Biochemist: The target is CI protein: MRTETIGDRIRARRKELHLTQKELAAKVGVSNVAISQWEKDETAPKGDNLLKLTDALGCNPIYILHGED

The starting antibody Fv, numbered sequentially along its heavy (HC) and light (LC) chains, is: VH: QVQLVESGGGVVQPGRSLRLSCAASGFTFGLRFMHWVRQAPGKGLEWVAVISLLGLLKYSVDSVKGRFTISRDNSKNTLFLQMNSLRAEDTAVYYCAKNLKPSGNSGAMDVWGQGTTVTVSS VL: QSVLTQPPSVSAAPGQKVTISCSGSSSKIGRSSVSWYQQLPGTAPKLLIYDNSKRPSGIPDRFSGSKSGTSTTLGITGLQTGDEADYYCGTWLRPPGRYVFGGGTKLTVL

Modelled complex:
């Protein structure tokens, strides 16, 4: 059974908010590619990008990083 | 102790604007979602708007979309509501309220101000 | 139409128990976290219950909350005359984008 990843939680929250990857990227101030890479677990959001991402998604960094809240 | 104090209410004619302020103290303001809630005379509570920590997530009730804007200045521990194109039905006591949890997963509001009155009348 | 339905009023004698219901009419409310607020006459609302059944610090245990499906209940035991107030349920609608309160319930203590 596959364990839920950082990318899975980002995508689930984005979809719950009815945001496209482009719309989320604009809110966070990053490229669409950055959002796509995070959702595919190719890279992870860090530093200011993590703070902006979680603010735009309405959740805290601990939830995105670990699934606990 | 945690305290929220609203200001900026008054009596105005329809079509005019008001800006409400909410001064916060006794907690780390920048780490909490904040809400505006209103109550028309003799009526129940109506949620108006919410803002995330950095302002990247904002929601408002449909009846005020395009007219009201929620904002915050974390350096001054102050929440704002810019109210444009005011209508008679916006007449209410306006409360600011602190979200209990740091995340936006719950909207429970644990601390409320005492309110500021907005009257929109010809 | 109100998304959350509460009875307009309830009453009971001092010392007795009363319950106030709050029910949803939309599947979007299903697993939502419900809060309860007390508004004493002439005052701002006060949080009584959050996450369906949890009490903030300072709220006595004679106030309780429970949830079954899309219906939630505030229970108050040992009624006191100081409990006369309006009571509101509230929840964050799903998908997120709106918080809603019920229409409110006036509690009268005889």
């Amino acid at each position: 059974m596959r364990t839920e990843t950082i990318g899975d939680r980002i995508r689930a929250r984005r979809k719950e908010l009815h945001l496209t990857q482009k719309e989320l990227a604009a809110k966070v101030g990053v490229s669409n590619v950055a959002i796509s890479q995070w959702e595919k677990d190719e890279t992870a959001p860090k530093g200011d990008n993590l703070l902006k991402l979680t603010d735009a998604l309405g959740c805290n960094p601990i939830y995105i990083l670990h699934g606990e809240d | 102790q945690v305290q929220l104090v609203e200001s900026g209410g008054g009596v105005v004619q329809p079509g005019r604007s008001l800006r409400l302020s909410c001064a916060a103290s006794g907690f780390t303001f920048g780490l909490r979602f904040m809400h505006w809630v209103r109550q028309a005379p003799g009526k129940g509570l109506e949620w108006v708007a919410v803002i995330s920590l950095l302002g990247l997530l904002k929601y408002s009730v449909d009846s005020v979309k395009g007219r009201f804007t929620i904002s915050r200045d974390n350096s001054k521990n102050t929440l704002f509501l810019q109210m444009n194109s005011l209508r008679a039905e916006d007449t209410a006591v306006y409360y600011c309220a602190k979200n209990l949890k740091p995340s936006g997963n719950s909207g429970a509001m644990d601390v409320w101000g005492q309110g500021t009155t907005v009257t929109v009348s010809s | 139409q109100s998304v959350l339905t509460q009875p307009p009023s309830v009453s009971a004698a001092p010392g007795q128990k009363v319950t106030i219901s709050c029910s949803g009419s939309s599947s979007k409310i299903g697993r939502s976290s419900v809060s309860w607020y007390q508004q004493l006459p002439g005052t701002a609302p006060k949080l009584l219950i959050y996450d369906n059944s949890k009490r903030p610090s300072g709220i006595p245990d004679r106030f309780s909350g429970s949830k079954s499906g899309t219906s939630t209940t505030l229970g108050i035991t040992g009624l006191q005359t100081g409990d006369e107030a309006d009571y509101y349920c509230g929840t964050w609608l799903r998908p997120p984008g709106r918080y809603v309160f019920g229409g409110g319930t006036k509690l009268t203590v005889l």

Structural biologist: Each mutation's effect is inferred from a predicted interface, so structures and outcomes alike are computed rather than measured.

Biochemist: The first trial combines HC Leu56 to His, HC Ser103 to Tyr and HC Asn105 to Trp. How does it fare?

Structural biologist: It ranks worse than the start. HC Leu56 originally rests against target Lys52, Asp55 and Ala56, with backbone hydrogen bonds to target Lys27 and Asp55. In CDR-H3, HC Ser103 meets target Cys59, while HC Asn105 only skims the surface. The variant cannot be placed reliably, and no single mutation can be blamed.

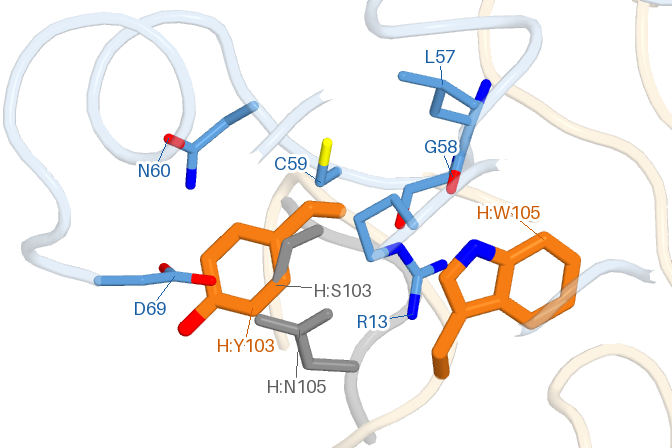
HC Ser103 to Tyr and HC Asn105 to Trp are overlaid on the earlier pose, with old side chains gray, new ones orange and target residues, including Arg13, Gly58 and Cys59, blue. These views use one predicted model apiece and draw its polar contacts as dashes; the description keeps to bonds found in a majority of the models.

Biochemist: What about HC Ser52 to His, in CDR-H2?

Structural biologist: That is strongly disfavored by the calculation. The serine hydrogen-bonds to target Asp55, and with histidine the binding arrangement becomes uncertain. A bulky ring probably cannot fit where the small hydroxyl meets the carboxylate.

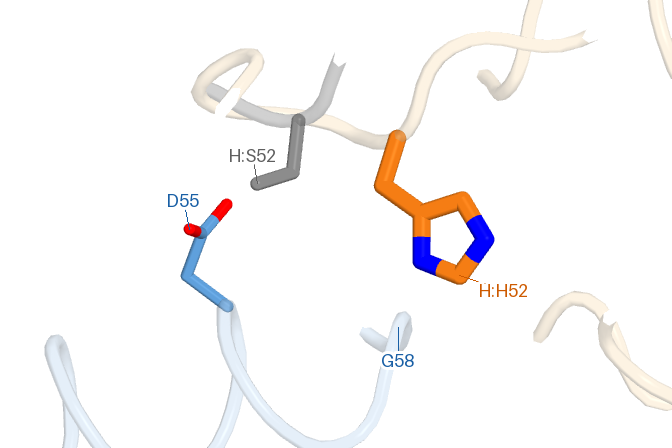
HC Ser52 to His is shown with target Asp55 and Gly58.

Biochemist: And HC Leu54 to Glu, in the same loop?

Structural biologist: It is predicted to bind far more weakly. The leucine lies against target Lys52 and Asp55 and makes a backbone hydrogen bond to the latter. Glutamate yields no dependable complex, plausibly because it replaces nonpolar packing with a negative charge beside that aspartate.

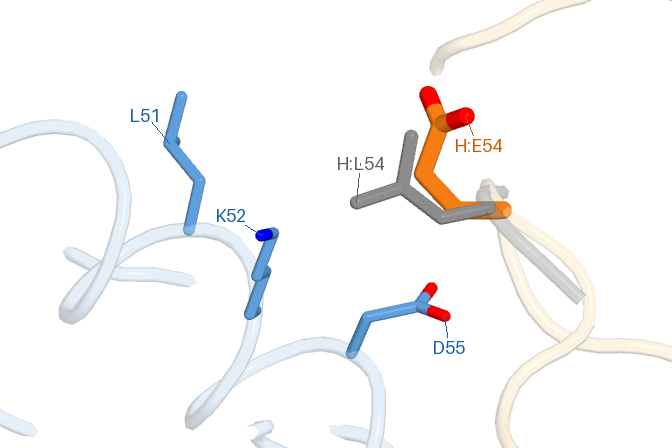
HC Leu54 to Glu appears beside target Leu51, Lys52 and Asp55.

Biochemist: What does LC Pro95 to Ser do in CDR-L3?

Structural biologist: It ranks better, giving a new best design so far. Proline grazes target Glu16 and His18, whereas serine grazes only Glu16, and neighboring LC Pro96 stops packing against that glutamate. These contacts don't explain the gain.

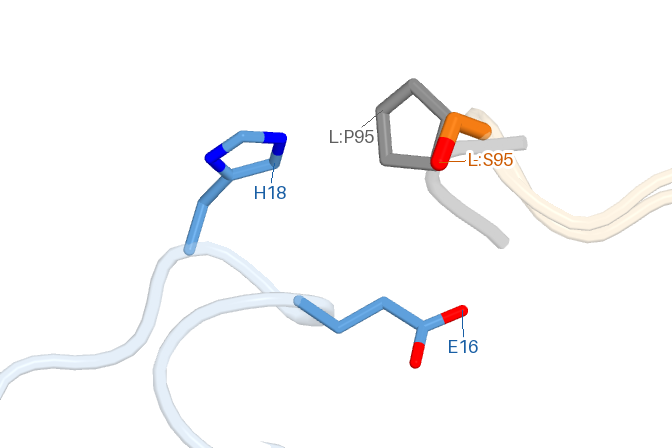
LC Pro95 to Ser is drawn with target Glu16 and His18.

Biochemist: With that serine carried forward, how does HC Leu54 to His compare?

Structural biologist: It ranks far worse. Where leucine fits against target Lys52 and Asp55, histidine leaves the antibody without a convincing placement. Its flat, polar ring may be a poor substitute for an aliphatic chain.

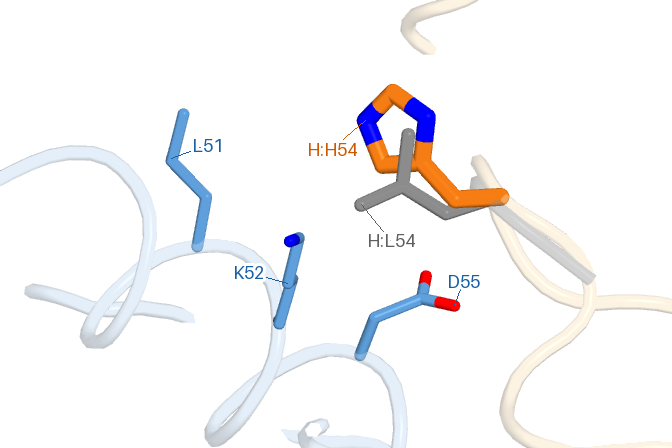
HC Leu54 to His is overlaid on the earlier pose near target Leu51, Lys52 and Asp55.

Biochemist: What happens with LC Ser95 to Arg?

Structural biologist: The ranking is essentially unchanged, so serine stays. Both residues merely brush target Glu16, and arginine forms no salt bridge with it. An opposite charge nearby does not guarantee a useful pairing.

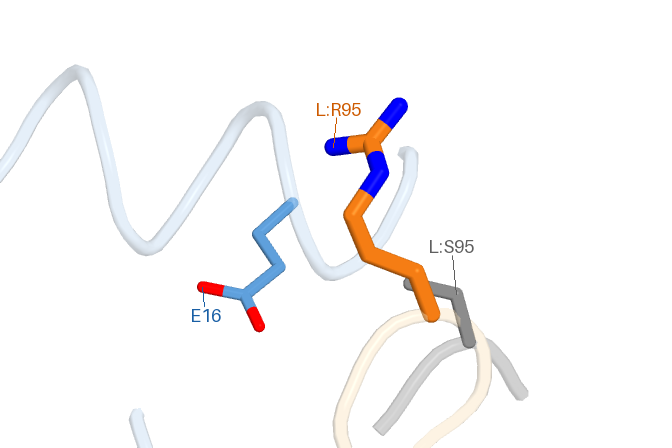
LC Ser95 to Arg is shown beside target Glu16.

Biochemist: How about HC Leu53 to Pro, in CDR-H2?

Structural biologist: This is predicted to strengthen binding, and it is kept. The position loses its backbone hydrogen bond to target Asp55, leaving only a glancing contact, so direct interactions don't account for the result. Proline restricts the backbone and might steady the loop in a shape that suits its neighbors.

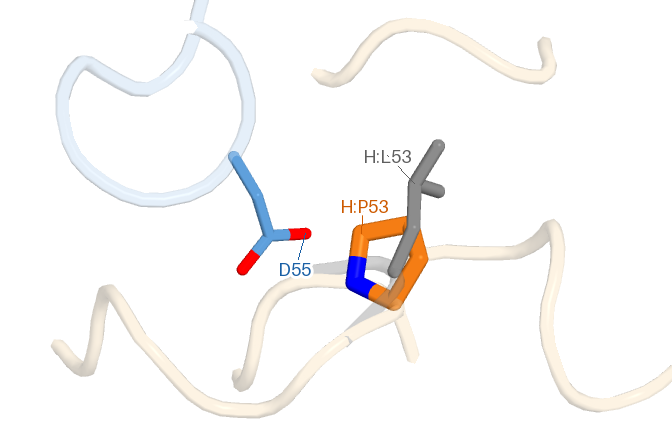
HC Leu53 to Pro appears with target Asp55.

Biochemist: Next door, what comes of HC Ser52 to Asp?

Structural biologist: It is expected to hurt badly. Serine's hydroxyl can donate a hydrogen bond to target Asp55, whereas a charged aspartate side chain cannot and would probably repel it. No trustworthy model of the complex emerges.

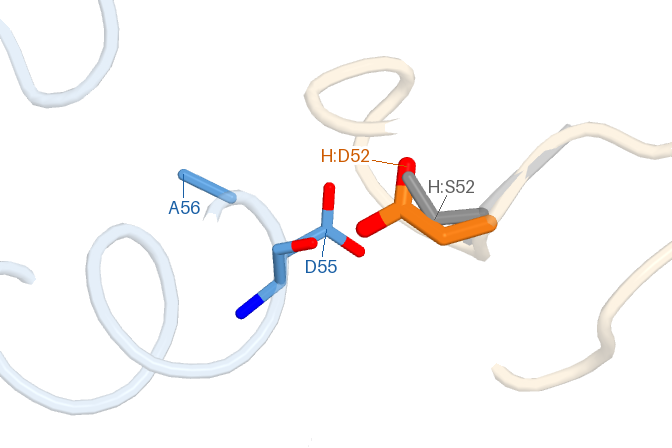
HC Ser52 to Asp is laid onto the earlier pose beside target Asp55 and Ala56.

Biochemist: And HC Phe33 to Thr, in CDR-H1?

Structural biologist: It ranks about level with the best design so far, which keeps phenylalanine. The ring leans on target Gly58, while threonine has no consistent contact. That piece of packing appears to be dispensable.

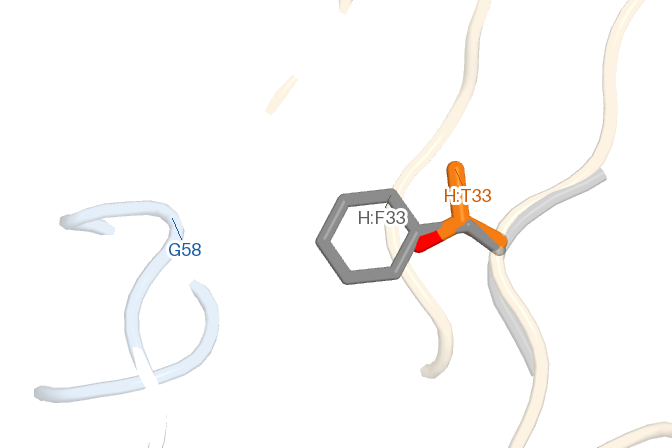
HC Phe33 to Thr is drawn next to target Gly58.

Biochemist: What is the prediction for HC Leu56 to Arg?

Structural biologist: Much weaker binding is predicted. Leucine nestles among target Lys52, Asp55 and Ala56, with backbone hydrogen bonds to target Lys27 and Asp55. The arginine variant has no well-defined placement. I would infer that a long, positive side chain is unwelcome so near two lysines.

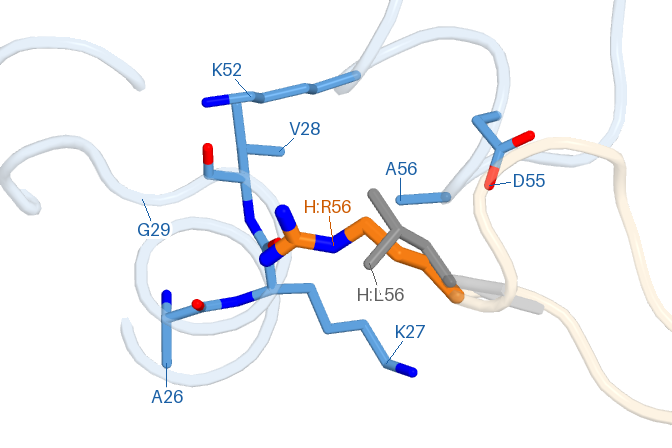
HC Leu56 to Arg is superimposed on the earlier pose, with target residues including Lys27, Lys52, Asp55 and Ala56.

Biochemist: How does HC Pro53 to Asp turn out?

Structural biologist: The calculation disfavors it. Aspartate restores the backbone hydrogen bond to target Asp55 that proline lacks, but it also brings two negative charges close together. Repulsion, perhaps along with a looser loop, seems to outweigh the recovered bond.

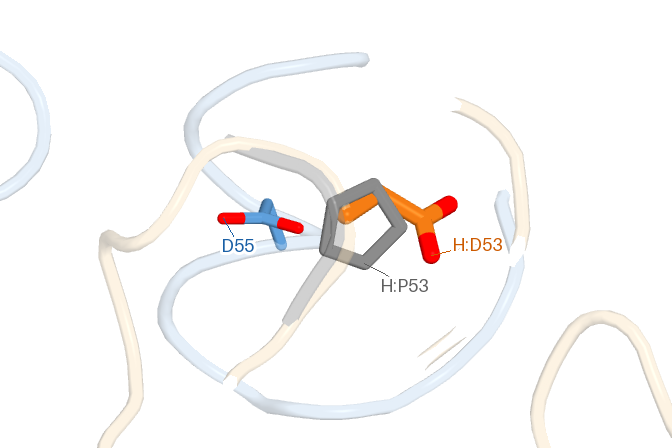
HC Pro53 to Asp is shown with target Asp55.

Biochemist: What about HC Leu54 to Arg?

Structural biologist: It ranks worse. Arginine keeps leucine's packing against target Lys52 and Asp55 and the backbone hydrogen bond, and even adds contact with target Leu51 and a salt bridge to target Asp48. The contacts alone don't explain the drop. Confining a flexible, charged chain and stripping away its water may cost more than those additions return.

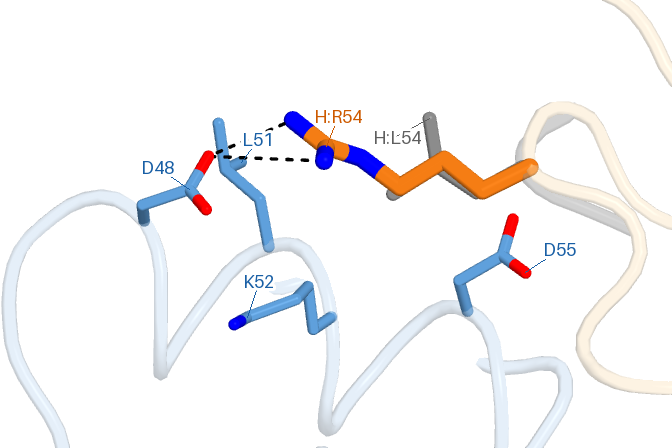
HC Leu54 to Arg appears among target Asp48, Leu51, Lys52 and Asp55.

Biochemist: And the trial of HC Leu56 to Ile?

Structural biologist: That is predicted to weaken binding. Isoleucine still meets target Lys52, Asp55 and Ala56 and keeps the backbone bond to Asp55, but the one to target Lys27 gives way to simple packing. Elsewhere, HC Leu54 reaches target Leu51 and HC Gly104 regains a backbone hydrogen bond with target Gly58, apparently without compensating. Branching closer to the backbone may disturb the loop's fit.

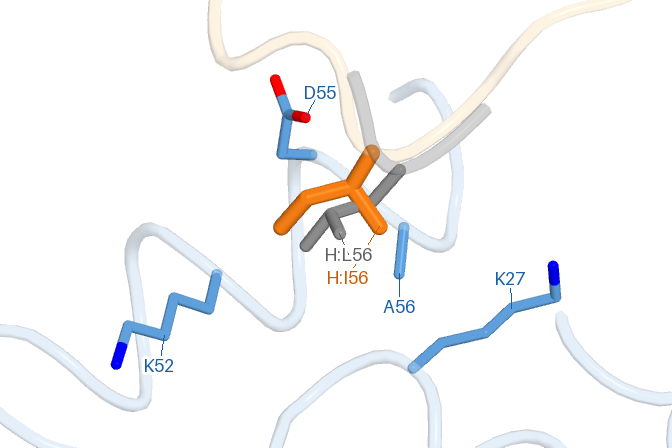
HC Leu56 to Ile is drawn with target Lys27, Lys52, Asp55 and Ala56.

Biochemist: One residue along CDR-H2, what does HC Leu57 to Asn do?

Structural biologist: It is expected to hurt. In the best design so far, this leucine covers target Leu17 and Ala56. Asparagine hydrogen-bonds to the backbone of target Ala56 and sits against that residue and target Gly58, but loses Leu17. This suggests that nonpolar coverage is worth more here than an added hydrogen bond.

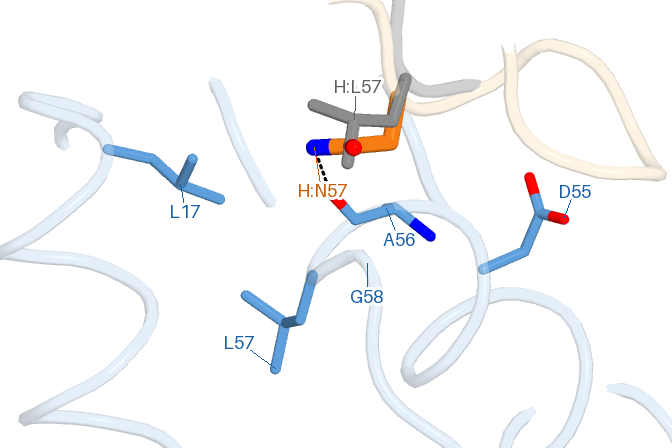
HC Leu57 to Asn is shown near target Leu17, Ala56 and Gly58.

Biochemist: What follows from HC Arg32 to Phe, in CDR-H1?

Structural biologist: The variant is predicted to bind more tightly and becomes the best design so far. Neither residue makes a lasting contact with the target, although HC Leu54 now packs against target Leu51. The effect may be indirect, through how the loops settle, but the mechanism is unclear.

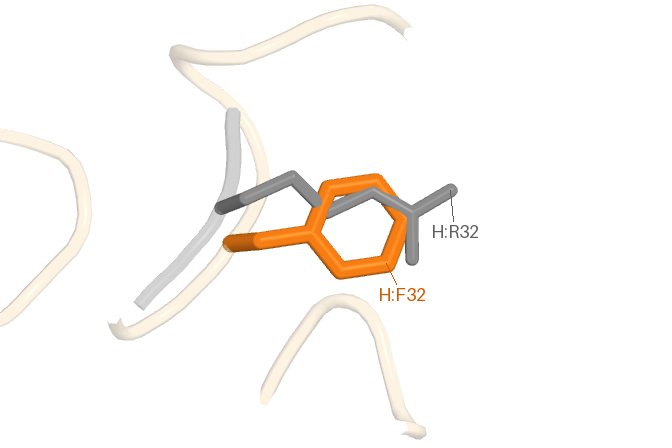
HC Arg32 to Phe is shown with no target residue close enough to draw.

Biochemist: With HC Phe32 in place, how does HC Leu54 to Pro fare?

Structural biologist: It is heavily disfavored by the calculation. Leucine here contacts target Leu51, Lys52 and Asp55, while the proline variant cannot be positioned with confidence. Proline has less reach and no amide hydrogen, so it probably sacrifices both packing and the backbone bond to target Asp55.

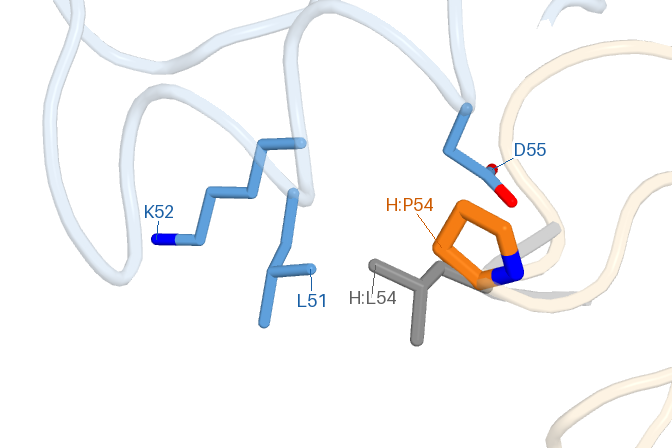
HC Leu54 to Pro is overlaid on the earlier pose beside target Leu51, Lys52 and Asp55.

Biochemist: And HC Leu56 to Ile on this background?

Structural biologist: Again it ranks worse. As before, packing is preserved while the backbone hydrogen bond to target Lys27 disappears. The repeat supports the idea that shape matters here, since the two side chains are equal in size and similarly hydrophobic.

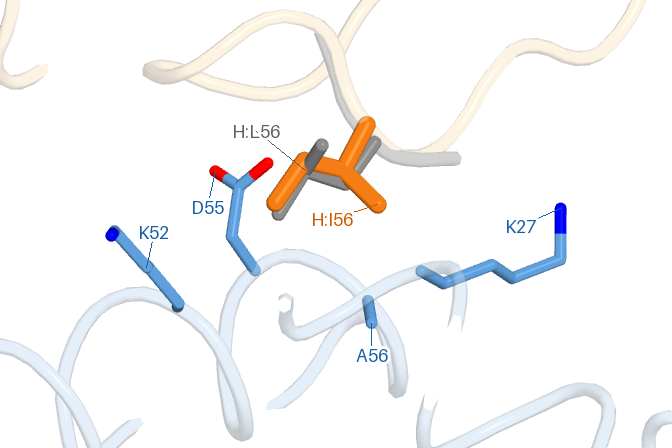
HC Leu56 to Ile appears among target Lys27, Lys52, Asp55 and Ala56.

Biochemist: What about HC Leu54 to Ile, HC Leu57 to Phe and LC Gly97 to Tyr together?

Structural biologist: The calculation favors the combination, and all three are kept. HC Ile54 retains packing against target Leu51 and Asp55 and the backbone bond, but gives up target Lys52. HC Leu57 was resting only on target Ala56, whereas the broader phenylalanine also spans target Leu17, Leu57 and Gly58. In CDR-L3, LC Tyr97 just reaches target Arg13, where glycine had no stable contact.

Elsewhere, HC Tyr59 settles against target Leu17, and HC Asn105 hydrogen-bonds to the backbone of target Gly58. LC Arg94 loses both its salt bridge to target Glu16 and a potentially repulsive approach to target Arg13. Wider nonpolar coverage is a plausible explanation, but no mutation can be credited separately.

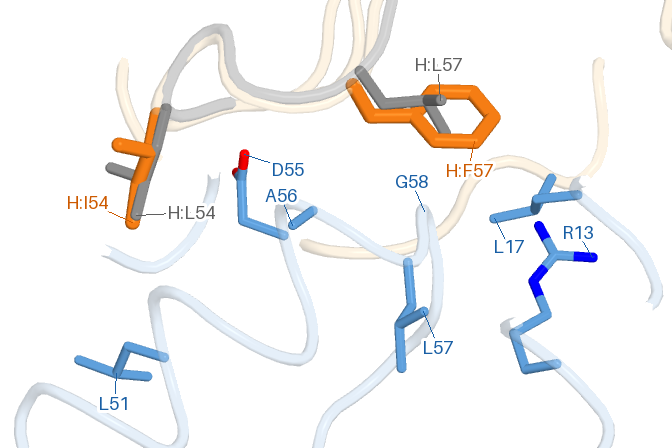
HC Leu57 to Phe and HC Leu54 to Ile are drawn with target residues including Leu17, Leu51, Asp55, Ala56 and Gly58.

Biochemist: Which design is best overall?

Structural biologist: That one, which ranks far better than the start and has a confidently predicted interface. It carries HC Phe32, Pro53, Ile54 and Phe57, with LC Ser95 and Tyr97.

Its sequence is: VH: QVQLVESGGGVVQPGRSLRLSCAASGFTFGLFFMHWVRQAPGKGLEWVAVISPIGLFKYSVDSVKGRFTISRDNSKNTLFLQMNSLRAEDTAVYYCAKNLKPSGNSGAMDVWGQGTTVTVSS VL: QSVLTQPPSVSAAPGQKVTISCSGSSSKIGRSSVSWYQQLPGTAPKLLIYDNSKRPSGIPDRFSGSKSGTSTTLGITGLQTGDEADYYCGTWLRSPYRYVFGGGTKLTVL

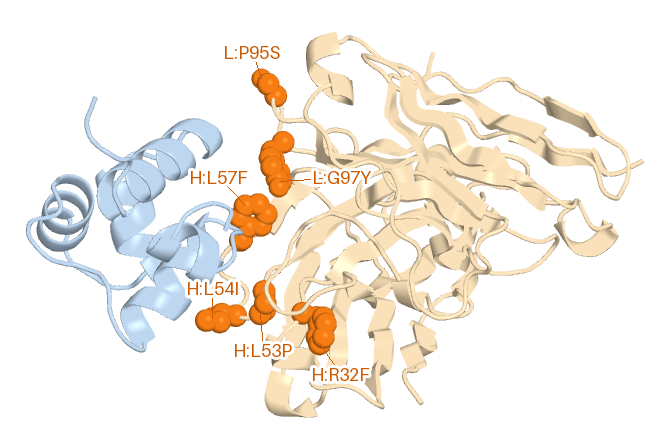
The whole final complex shows the target in pale blue and the binder in pale orange, with side chains that differ from the start as orange spheres.

Biochemist: So what does this target want from a binder?

Structural biologist: The predictions favor a CDR-H2 loop that cradles target Asp55, using a small hydroxyl at HC Ser52 and the backbone of HC Ile54, Gly55 and Leu56. Around that polar center they favor nonpolar side chains: leucine or isoleucine at HC 54 near target Leu51, leucine specifically at HC 56, and a sizable hydrophobic residue at HC 57, which joins HC Tyr59 against target Leu17. HC Asn105 adds a hydrogen bond to the target backbone. HC Pro53, HC Phe32 and LC Ser95 are favored despite little or no direct contact, while HC 33 tolerates threonine and LC 95 arginine.

They argue against acidic residues at HC 52 to 54, histidine at HC 52 or 54, arginine at HC 54 or 56, proline at HC 54, isoleucine at HC 56 and asparagine at HC 57. In these models, an extra salt bridge or hydrogen bond does not make up for putting a charged or polar side chain in the loop's nonpolar positions.